# Tuning a 64-residue minibinder against phosphoheptose isomerase

The target is phosphoheptose isomerase from Flavobacteriaceae; the sequence may be one domain of it.

Target sequence: MISENLKEHIQVIEQTISKYEDDINFIASKCIKRLEAGGKIIIFGNGGSAADAQHMAAELVGSFSDKKRPALAAIALTTDTSTLTSISNDYSYDEVFSRQLEAFASEKDVVIGISTSGKSKNVINALQLGKERKSFVVGLSGNDGGQMNAVCDKNIIVCSNHTSRIQETHIFIEHSICDILDKHFLK

Starting binder: VSERARRLFEELKELAENGGSKAELDRLSDKLDDERLEKVRSGEMTEEDDAFFDEFAEFWRRRN

Computed backbone of the complex, before any changes:
Amino acid sequence: MISENLKEHIQVIEQTISKYEDDINFIASKCIKRLEAGGKIIIFGNGGSAADAQHMAAELVGSFSDKKRPALAAIALTTDTSTLTSISNDYSYDEVFSRQLEAFASEKDVVIGISTSGKSKNVINALQLGKERKSFVVGLSGNDGGQMNAVCDKNIIVCSNHTSRIQETHIFIEHSICDILDKHFLK
Amino acid sequence: VSERARRLFEELKELAENGGSKAELDRLSDKLDDERLEKVRSGEMTEEDDAFFDEFAEFWRRRN
Repeated sequence: MISENLKEHIQVIEQTISKYEDDINFIASKCIKRLEAGGKIIIFGNGGSAADAQHMAAELVGSFSDKKRPALAAIALTTDTSTLTSISNDYSYDEVFSRQLEAFASEKDVVIGISTSGKSKNVINALQLGKERKSFVVGLSGNDGGQMNAVCDKNIIVCSNHTSRIQETHIFIEHSICDILDKHFLK
Repeated sequence: VSERARRLFEELKELAENGGSKAELDRLSDKLDDERLEKVRSGEMTEEDDAFFDEFAEFWRRRN
């Protein structure tokens, strides 16, 4: 059981990185340029992907590998329970991230939506708003990429239909982006 | 709008019509985005610049 999970974990990451390494580098380059222009990285997702969102934001605002790096502007839309409950109660859970982007997103920003299915309505709604605000719109997905294909400038579709393998690969990609940003901003 | 930005956009459109590689299309779009961000950073965006880069953004998103 564990050994088979490990074998699948390795295969999924290798296959996904083989296909998308250039796109991941491109996303990291966009993050650097948008941050240098005074923008920010805005991240969101549901469940385990909500944890991924705040994990990545912490790595950028705090530090990833080196405390000498300046703080990088990043925020997860998954952490303010007053905002989440207010929007869900007064509008709908489908709008929980898009309503926050309405207040925050600009053309200087990078918007990262995380959905293992590629079909989460609240993620897609937010990515669509990011597109309308001329942000750089990034998807981290799986399966066939779902509806995220139509709205993202880049959608990294993890080569799996198993949520656990997809989320493991998402955090690897997120850390890879953080590592690239660290190396750039330590200069 | 700078002459460089206009040439980059014409090159991007021509390459897209002729089935250019994903890597080359990404490279050209990135150079255009650099031109836009530089004007945003410097505060030099004009109405003509806004219209030009809106057209580029719409073109690029239609292809994704």

Every structure here is a computed model, and every verdict on binding is a prediction resting on how that modelled interface scored, not a measurement.

## 1. D30H, L37V, R41K

This mutant made three edits on the binder's second helix, and it was less likely to bind than the starting design, by the model. In the starting design, D30 packed against the target's F26 and formed salt bridges with its K30 and K33. L37 packed on the target's R34, while R41 only grazed E36 and A37. The mutant had no confidently modelled placement, so its new contacts are unknown. Histidine is mostly neutral, so losing D30's negative charge beside two lysines may have hurt. The starting design stayed the running best.

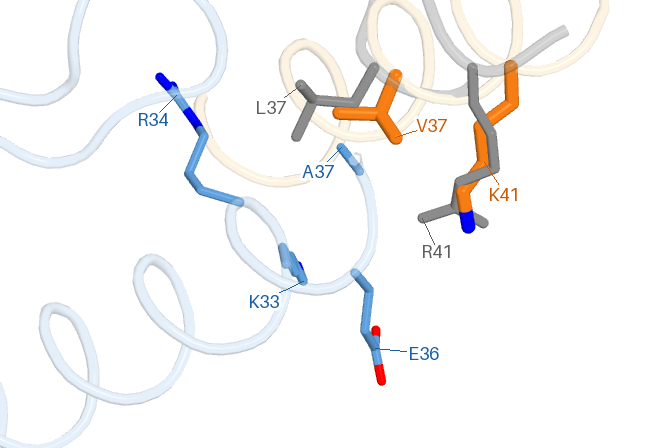
Close-up of L37V and R41K laid onto the earlier design's pose, with the old side chains gray, the new ones orange, and target residues K33, R34, E36 and A37 blue. Only one of the repeated predictions is pictured each time, with dashes for its possible hydrogen bonds; the text counts only contacts that most of the models share.

## 2. D26E, S29T, D54A

Two edits fell on helix 2 and one on helix 3. The result was a poorer predicted binder than the running best, which was kept. D26 had packed on the target's F26 and paired with K154, despite sitting near the like-charged D23. S29 had brushed F26, and D54 had formed a salt bridge with K134. No trustworthy interface was modelled for the mutant. D54A removes a charge that had a lysine partner, a plausible part of the loss, but the three edits can't be separated.

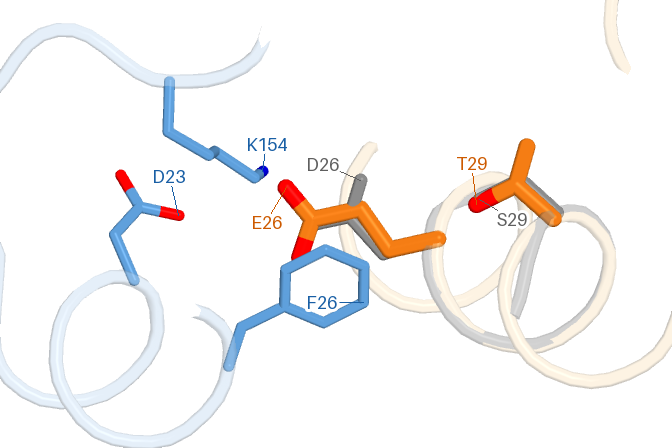
Close-up of D26E and S29T laid onto the earlier design's pose, with target residues D23, F26 and K154.

## 3. R41E, D50S, A57R

Here one helix 2 edit joined two on helix 3. Predicted affinity was higher, and the mutant became the running best. E41 now packed on the target's A37. S50, where D50 had no steady contact, hydrogen-bonded to K134. R57 replaced an alanine that had touched nothing steadily: it packed on K134, hydrogen-bonded to the backbone of K134 and S135, and formed a salt bridge with D153. D30 lost its packing on F26 but kept its salt bridges. A long, positive side chain probably suits the stretch near D153, though the gain belongs to the set.

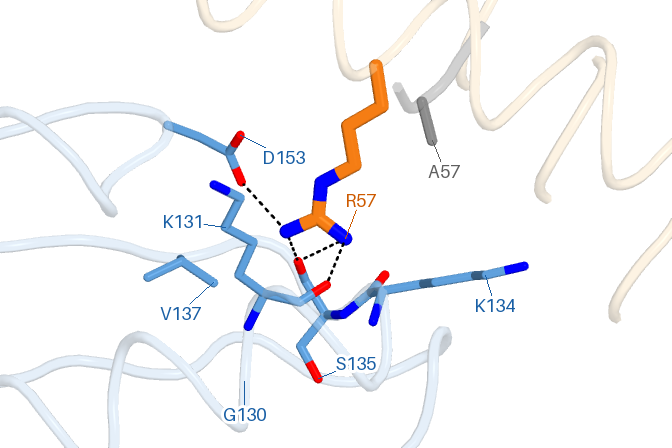
Close-up of A57R with target residues G130, K131, K134, S135, V137 and D153.

## 4. K22Y, D33E

Both edits sat on helix 2, and this mutant was far less likely to bind, by the model, so the running best held. K22 had paired with the target's D23 while lying near the like-charged K154. D33 had formed salt bridges with K30 and R34. Neither new side chain had a reliable modelled position. Tyrosine cannot replace lysine's positive charge next to D23, which may account for some of the drop; D33E at least keeps its charge.

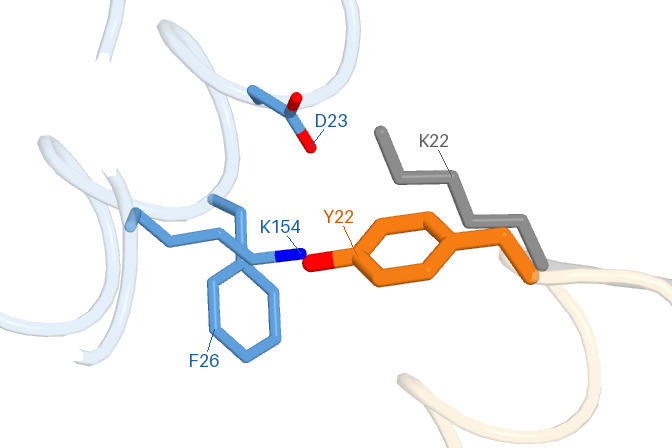
Close-up of K22Y laid onto the earlier design's pose, with target residues D23, F26 and K154.

## 5. K22Y, D30A, R36Y, R57Y

K22Y returned alongside three other edits, and predicted affinity was lower than the running best's, which carried on unchanged. Four charged binder residues were replaced by neutral ones. Before the change, K22 paired with the target's D23, D30 with K30 and K33, R36 with E107, and R57 with D153. The modelled interface of the mutant was too uncertain to read. Losing that many charge pairs together likely contributed, but no single edit can be blamed.

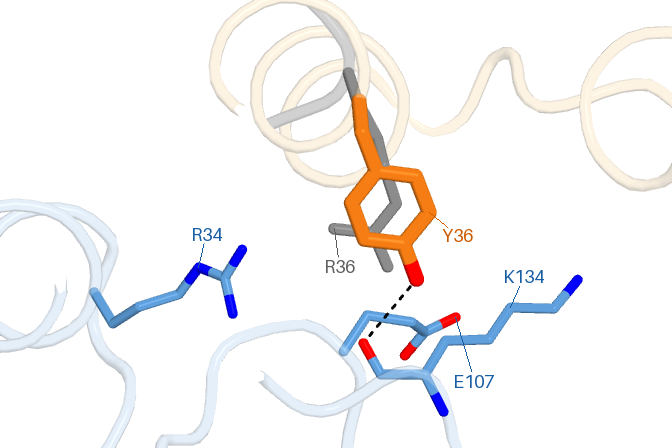
Close-up of R36Y with target residues R34, E107 and K134.

## 6. D30F, D54K, R61Y, N64E

One edit on helix 2, two on helix 3 and one in the C-terminal loop gave a much poorer predicted binder. The running best was retained. D30 had bridged the target's K30 and K33, and D54 had paired with K134. R61 had packed on K131 despite the matching charges, and N64 had hydrogen-bonded to the backbone of D153. The mutant's contacts could not be assigned with confidence. D54K puts a positive charge where a negative one had faced a lysine, so repulsion is a reasonable suspicion.

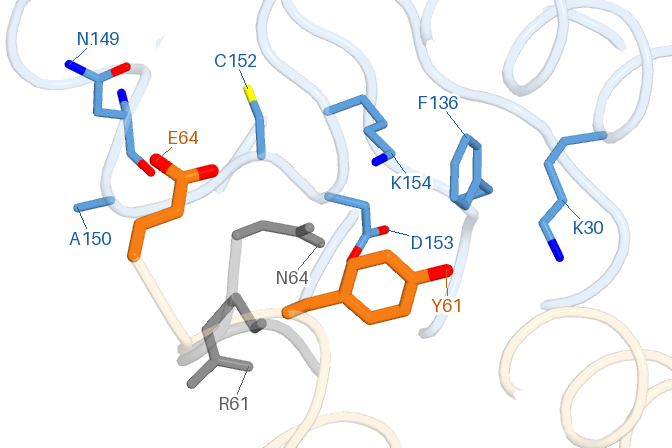
Close-up of R61Y and N64E laid onto the earlier design's pose, with target residues K30, F136, N149, A150, C152, D153 and K154.

## 7. M45F

This single edit, in a binder loop, produced a better predicted binder and a new running best. M45 had only skimmed the target's E107, and F45 made no steady contact at all. The changes came elsewhere: E58 gained a salt bridge with K131, while R61 hydrogen-bonded to the backbone of N149 and packed on C152. Against that, R36 lost its salt bridge with E107, D34 its packing on K33, and V40 its packing on K108. The contacts at position 45 itself don't explain the gain.

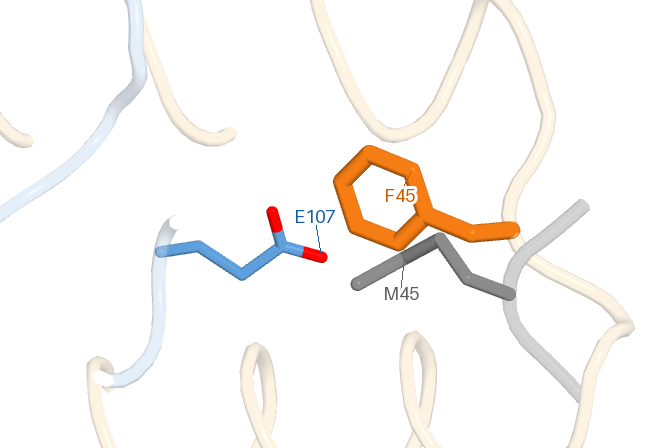
Close-up of M45F with target residue E107.

## 8. D34K, R36W, E58Q, N64Y

With these four edits, the mutant was far less likely to bind than the running best, by the model, and it was dropped. D34 had paired with the target's K33, and E58 with K131. R36 lay near the like-charged R34, while N64 hydrogen-bonded to K154 and to the backbone of D153. The mutant's pose was not dependable. D34K sets lysine toward lysine and E58Q gives up a charge, both likely unfavorable, though W36 and Y64 are tangled up in the same result.

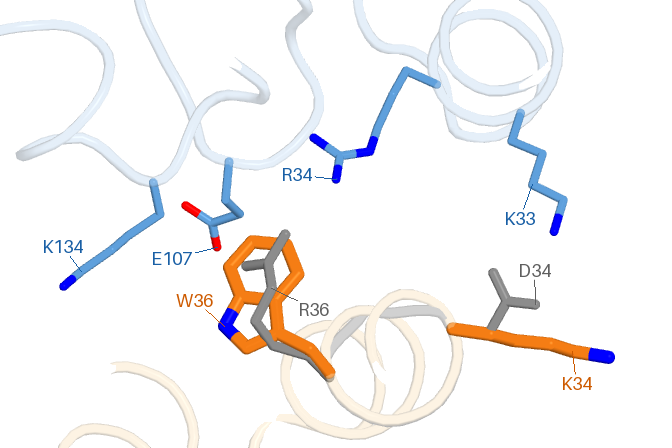
Close-up of R36W and D34K laid onto the earlier design's pose, with target residues K33, R34, E107 and K134.

## 9. K31L, E58D

One edit on helix 2 and one on helix 3 brought predicted affinity much lower, leaving the running best in place. K31 had no steady contact before or after the change. E58, however, lost its salt bridge with the target's K131 when it became D58. R61 also lost its packing on C152 and its hydrogen bond to the backbone of N149, while D34 regained packing on K33. Aspartate has the same charge as glutamate but is shorter, so it may simply not reach K131.

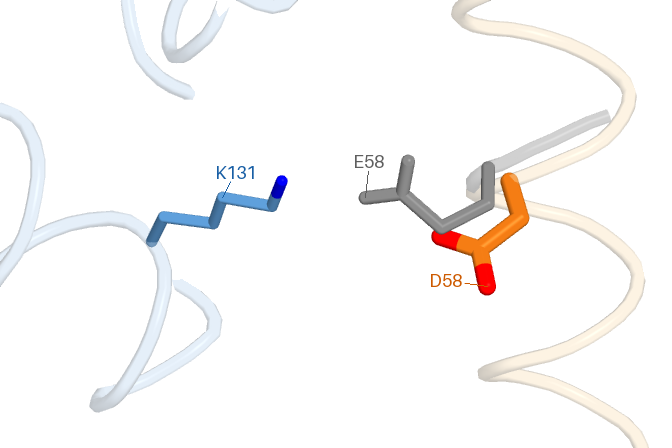
Close-up of E58D with target residue K131.

## 10. D26A, D34E, R57M, N64A

These edits spanned helix 2, helix 3 and the C-terminal loop, and the mutant was a far poorer predicted binder than the running best, which stood. D26 had packed on the target's F26 and paired with K154, D34 had paired with K33, R57 with D153, and N64 had touched both D153 and K154. What replaced those contacts was not confidently modelled. D26A and R57M each discard a charge that had an opposite partner, a likely but unproven cause.

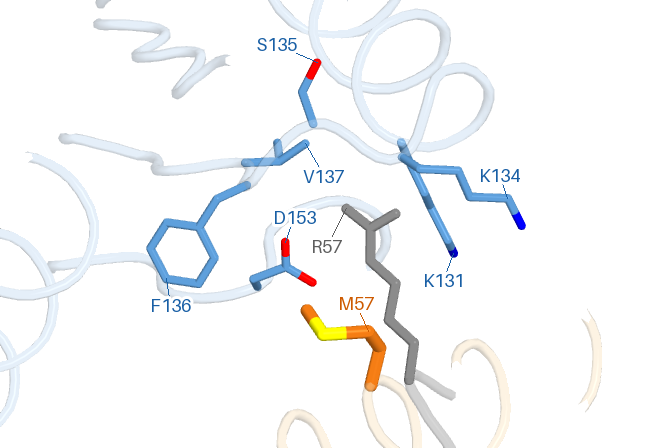
Close-up of R57M with target residues K131, K134, S135, F136, V137 and D153.

## 11. R61L

Changed alone on helix 3, this residue made the mutant far less likely to bind, by the model. The running best kept R61, which packed on the target's C152 and D153 and hydrogen-bonded to the backbone of N149, even with K131's like charge nearby. L61 had no confident placement. Leucine's side chain can neither hydrogen-bond nor carry charge, which probably matters here, and with only one edit the loss can be pinned on this position.

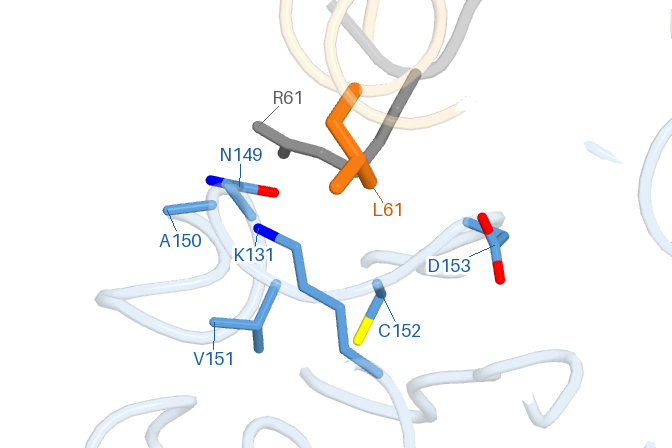
Close-up of R61L with target residues K131, N149, A150, V151, C152 and D153.

## 12. D34E, S50G, R57N, R61Q

One helix 2 edit and three on helix 3 left predicted affinity far lower, and the running best did not change. D34 had paired with the target's K33, S50 had lightly touched K134, R57 had paired with D153, and R61 had packed on C152 and D153. The mutant's interface was not modelled reliably. Asparagine and glutamine are polar but uncharged, so polarity alone may not replace the two arginines; the shared result can't prove it.

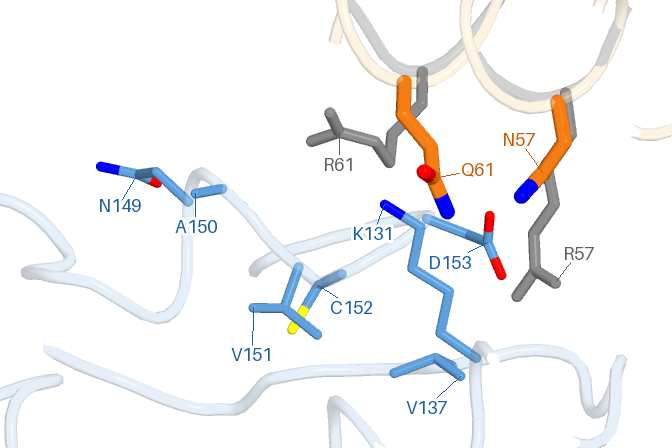
Close-up of R61Q and R57N laid onto the earlier design's pose, with target residues K131, V137, N149, A150, V151, C152 and D153.

## 13. E14R, A23K, R36F, N64Q

Spread over helix 1, helix 2 and the C-terminal loop, these four edits made a better predicted binder, which became the running best. R14 had no steady target contact, and K23 only skimmed D22. F36 packed on the target's E107 and K134, where R36 had sat near the like-charged R34. Q64 kept the packing and hydrogen bond to K154 but lost the one to D153's backbone. Relief from that like charge may have helped, but the credit is shared.

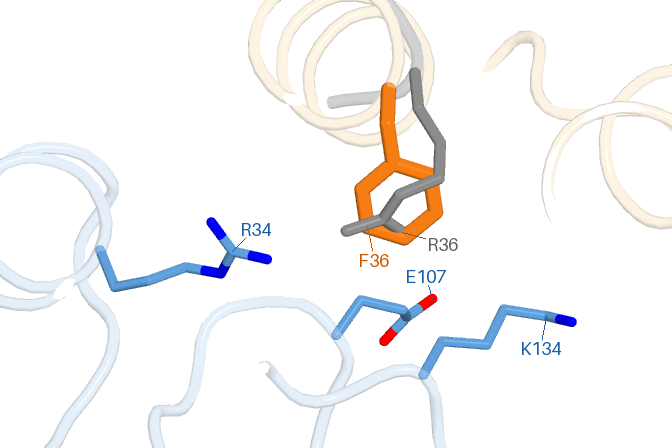
Close-up of R36F with target residues R34, E107 and K134.

## 14. F36H

This lone helix 2 edit gave a much poorer predicted binder, so F36 stayed in the running best. H36 still packed on the target's K134 but no longer on E107, while R61 picked up a hydrogen bond to the backbone of V151. Histidine is smaller and more polar than phenylalanine, which may make it a weaker packing partner here.

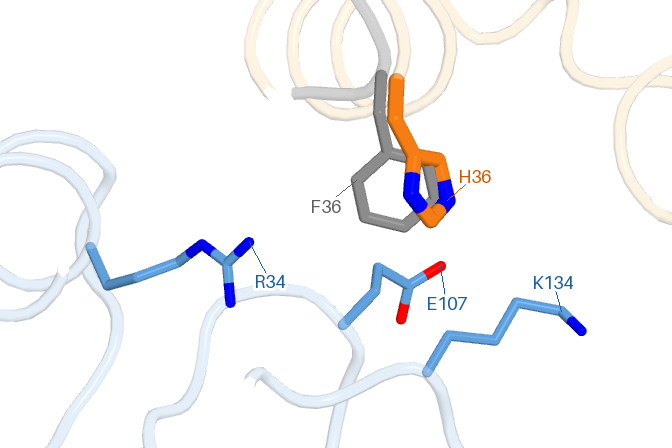
Close-up of F36H with target residues R34, E107 and K134.

## 15. L28I, S29A

For these neighboring helix 2 edits, predicted affinity was higher, and the pair entered the running best. Position 28 had no steady target contact before or after. S29 had lightly touched the target's F26 and K30, and A29 lost even that. The contacts offer no explanation, and the two edits were never tried apart.

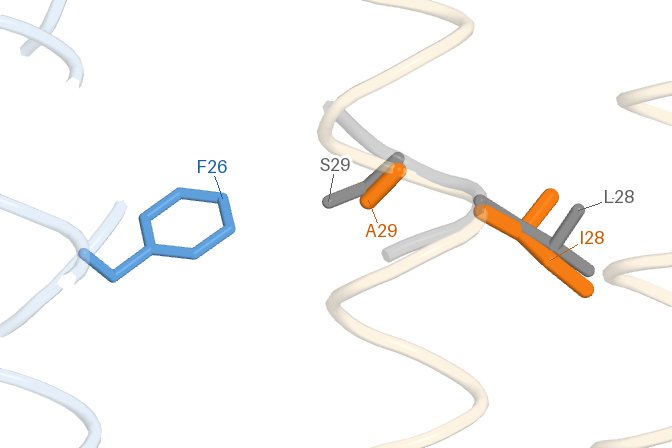
Close-up of S29A and L28I with target residue F26.

## 16. E41M, R61S

An edit on helix 2 and another on helix 3 made the mutant less likely to bind, by the model, and the running best remained. M41 kept the packing on the target's A37 and added K108. R61 had formed a salt bridge with D153, packed on K131, C152 and D153, and hydrogen-bonded to V151's backbone; S61 merely grazed C152. Serine is small and uncharged, so losing those contacts is the likelier cause.

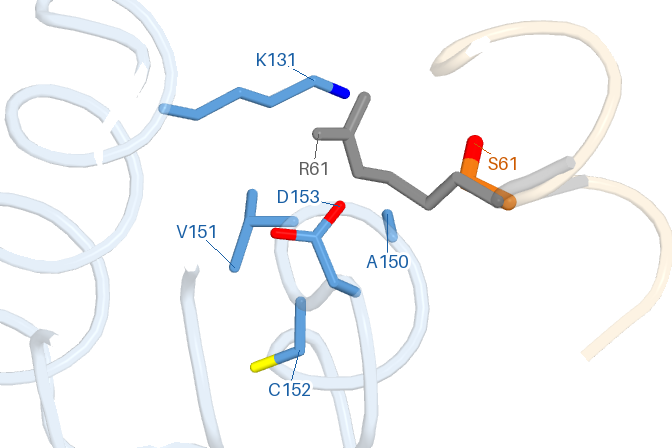
Close-up of R61S with target residues K131, A150, V151, C152 and D153.

## 17. D30E, V40N, F45L

Two helix 2 edits and one loop edit yielded a far poorer predicted binder, and the running best was not replaced. E30 still packed on the target's F26 and K30 and hydrogen-bonded to S29, but the salt bridges with K30 and K33 were gone. N40 kept E107 and lost its packing on K108. F45 had been packing on K134, and L45 had no steady contact. Leucine lacks phenylalanine's aromatic ring, which may matter beside a lysine, but the loss is shared.

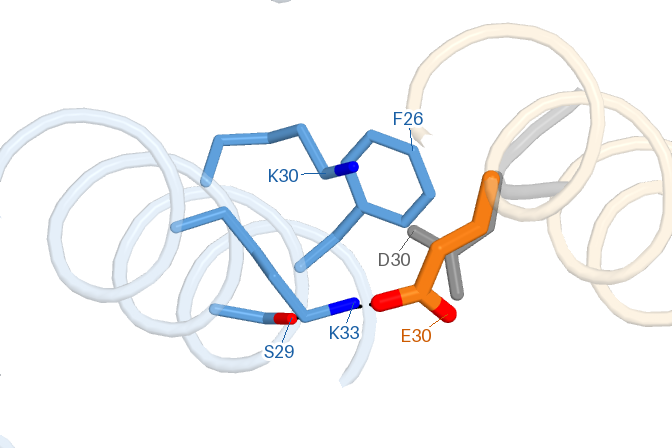
Close-up of D30E with target residues F26, S29, K30 and K33.

## The final design

The overall best was the mutant from trial 15, predicted to be a far better binder than the starting design.

Final binder: VSERARRLFEELKRLAENGGSKKELDRIADKLDDEFLEKVESGEFTEEDSAFFDEFREFWRRRQ

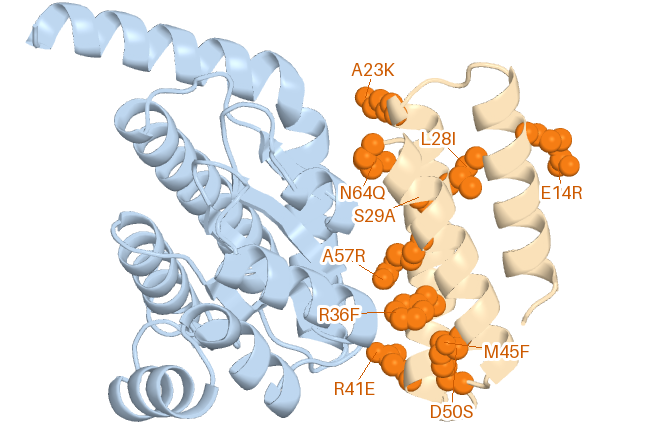
The whole final complex, with the target pale blue, the binder pale orange, and side chains that differ from the start shown as orange spheres.

## What this target wants from a binder

The predictions favor acids on the binder's helix 2 facing a basic patch on the target: D26 toward K154, D30 toward K30 and K33, D33 toward K30 and R34, and D34 toward K33. On helix 3, D54 pairs with K134 and E58 with K131. Every replacement tried at these positions came in a losing mutant, even those that kept the charge, though always alongside other edits.

R61 has the firmest support. Leucine failed there alone, and tyrosine, glutamine and serine failed in groups, so a long, positive side chain is favored near D153. R57 follows the same pattern, but only in combinations.

At position 36, phenylalanine clearly beat histidine in a direct swap; tyrosine and tryptophan appeared only in losing groups on earlier backgrounds. At position 45, phenylalanine beat methionine directly. K22, which pairs with D23, is also worth keeping, since both mutants with tyrosine there did worse.

The predictions advise against neutralizing or reversing charges that already have partners, shortening E58, or trimming R61. They also show that contacts don't explain everything: the gains from M45F and from L28I with S29A had no clear local cause.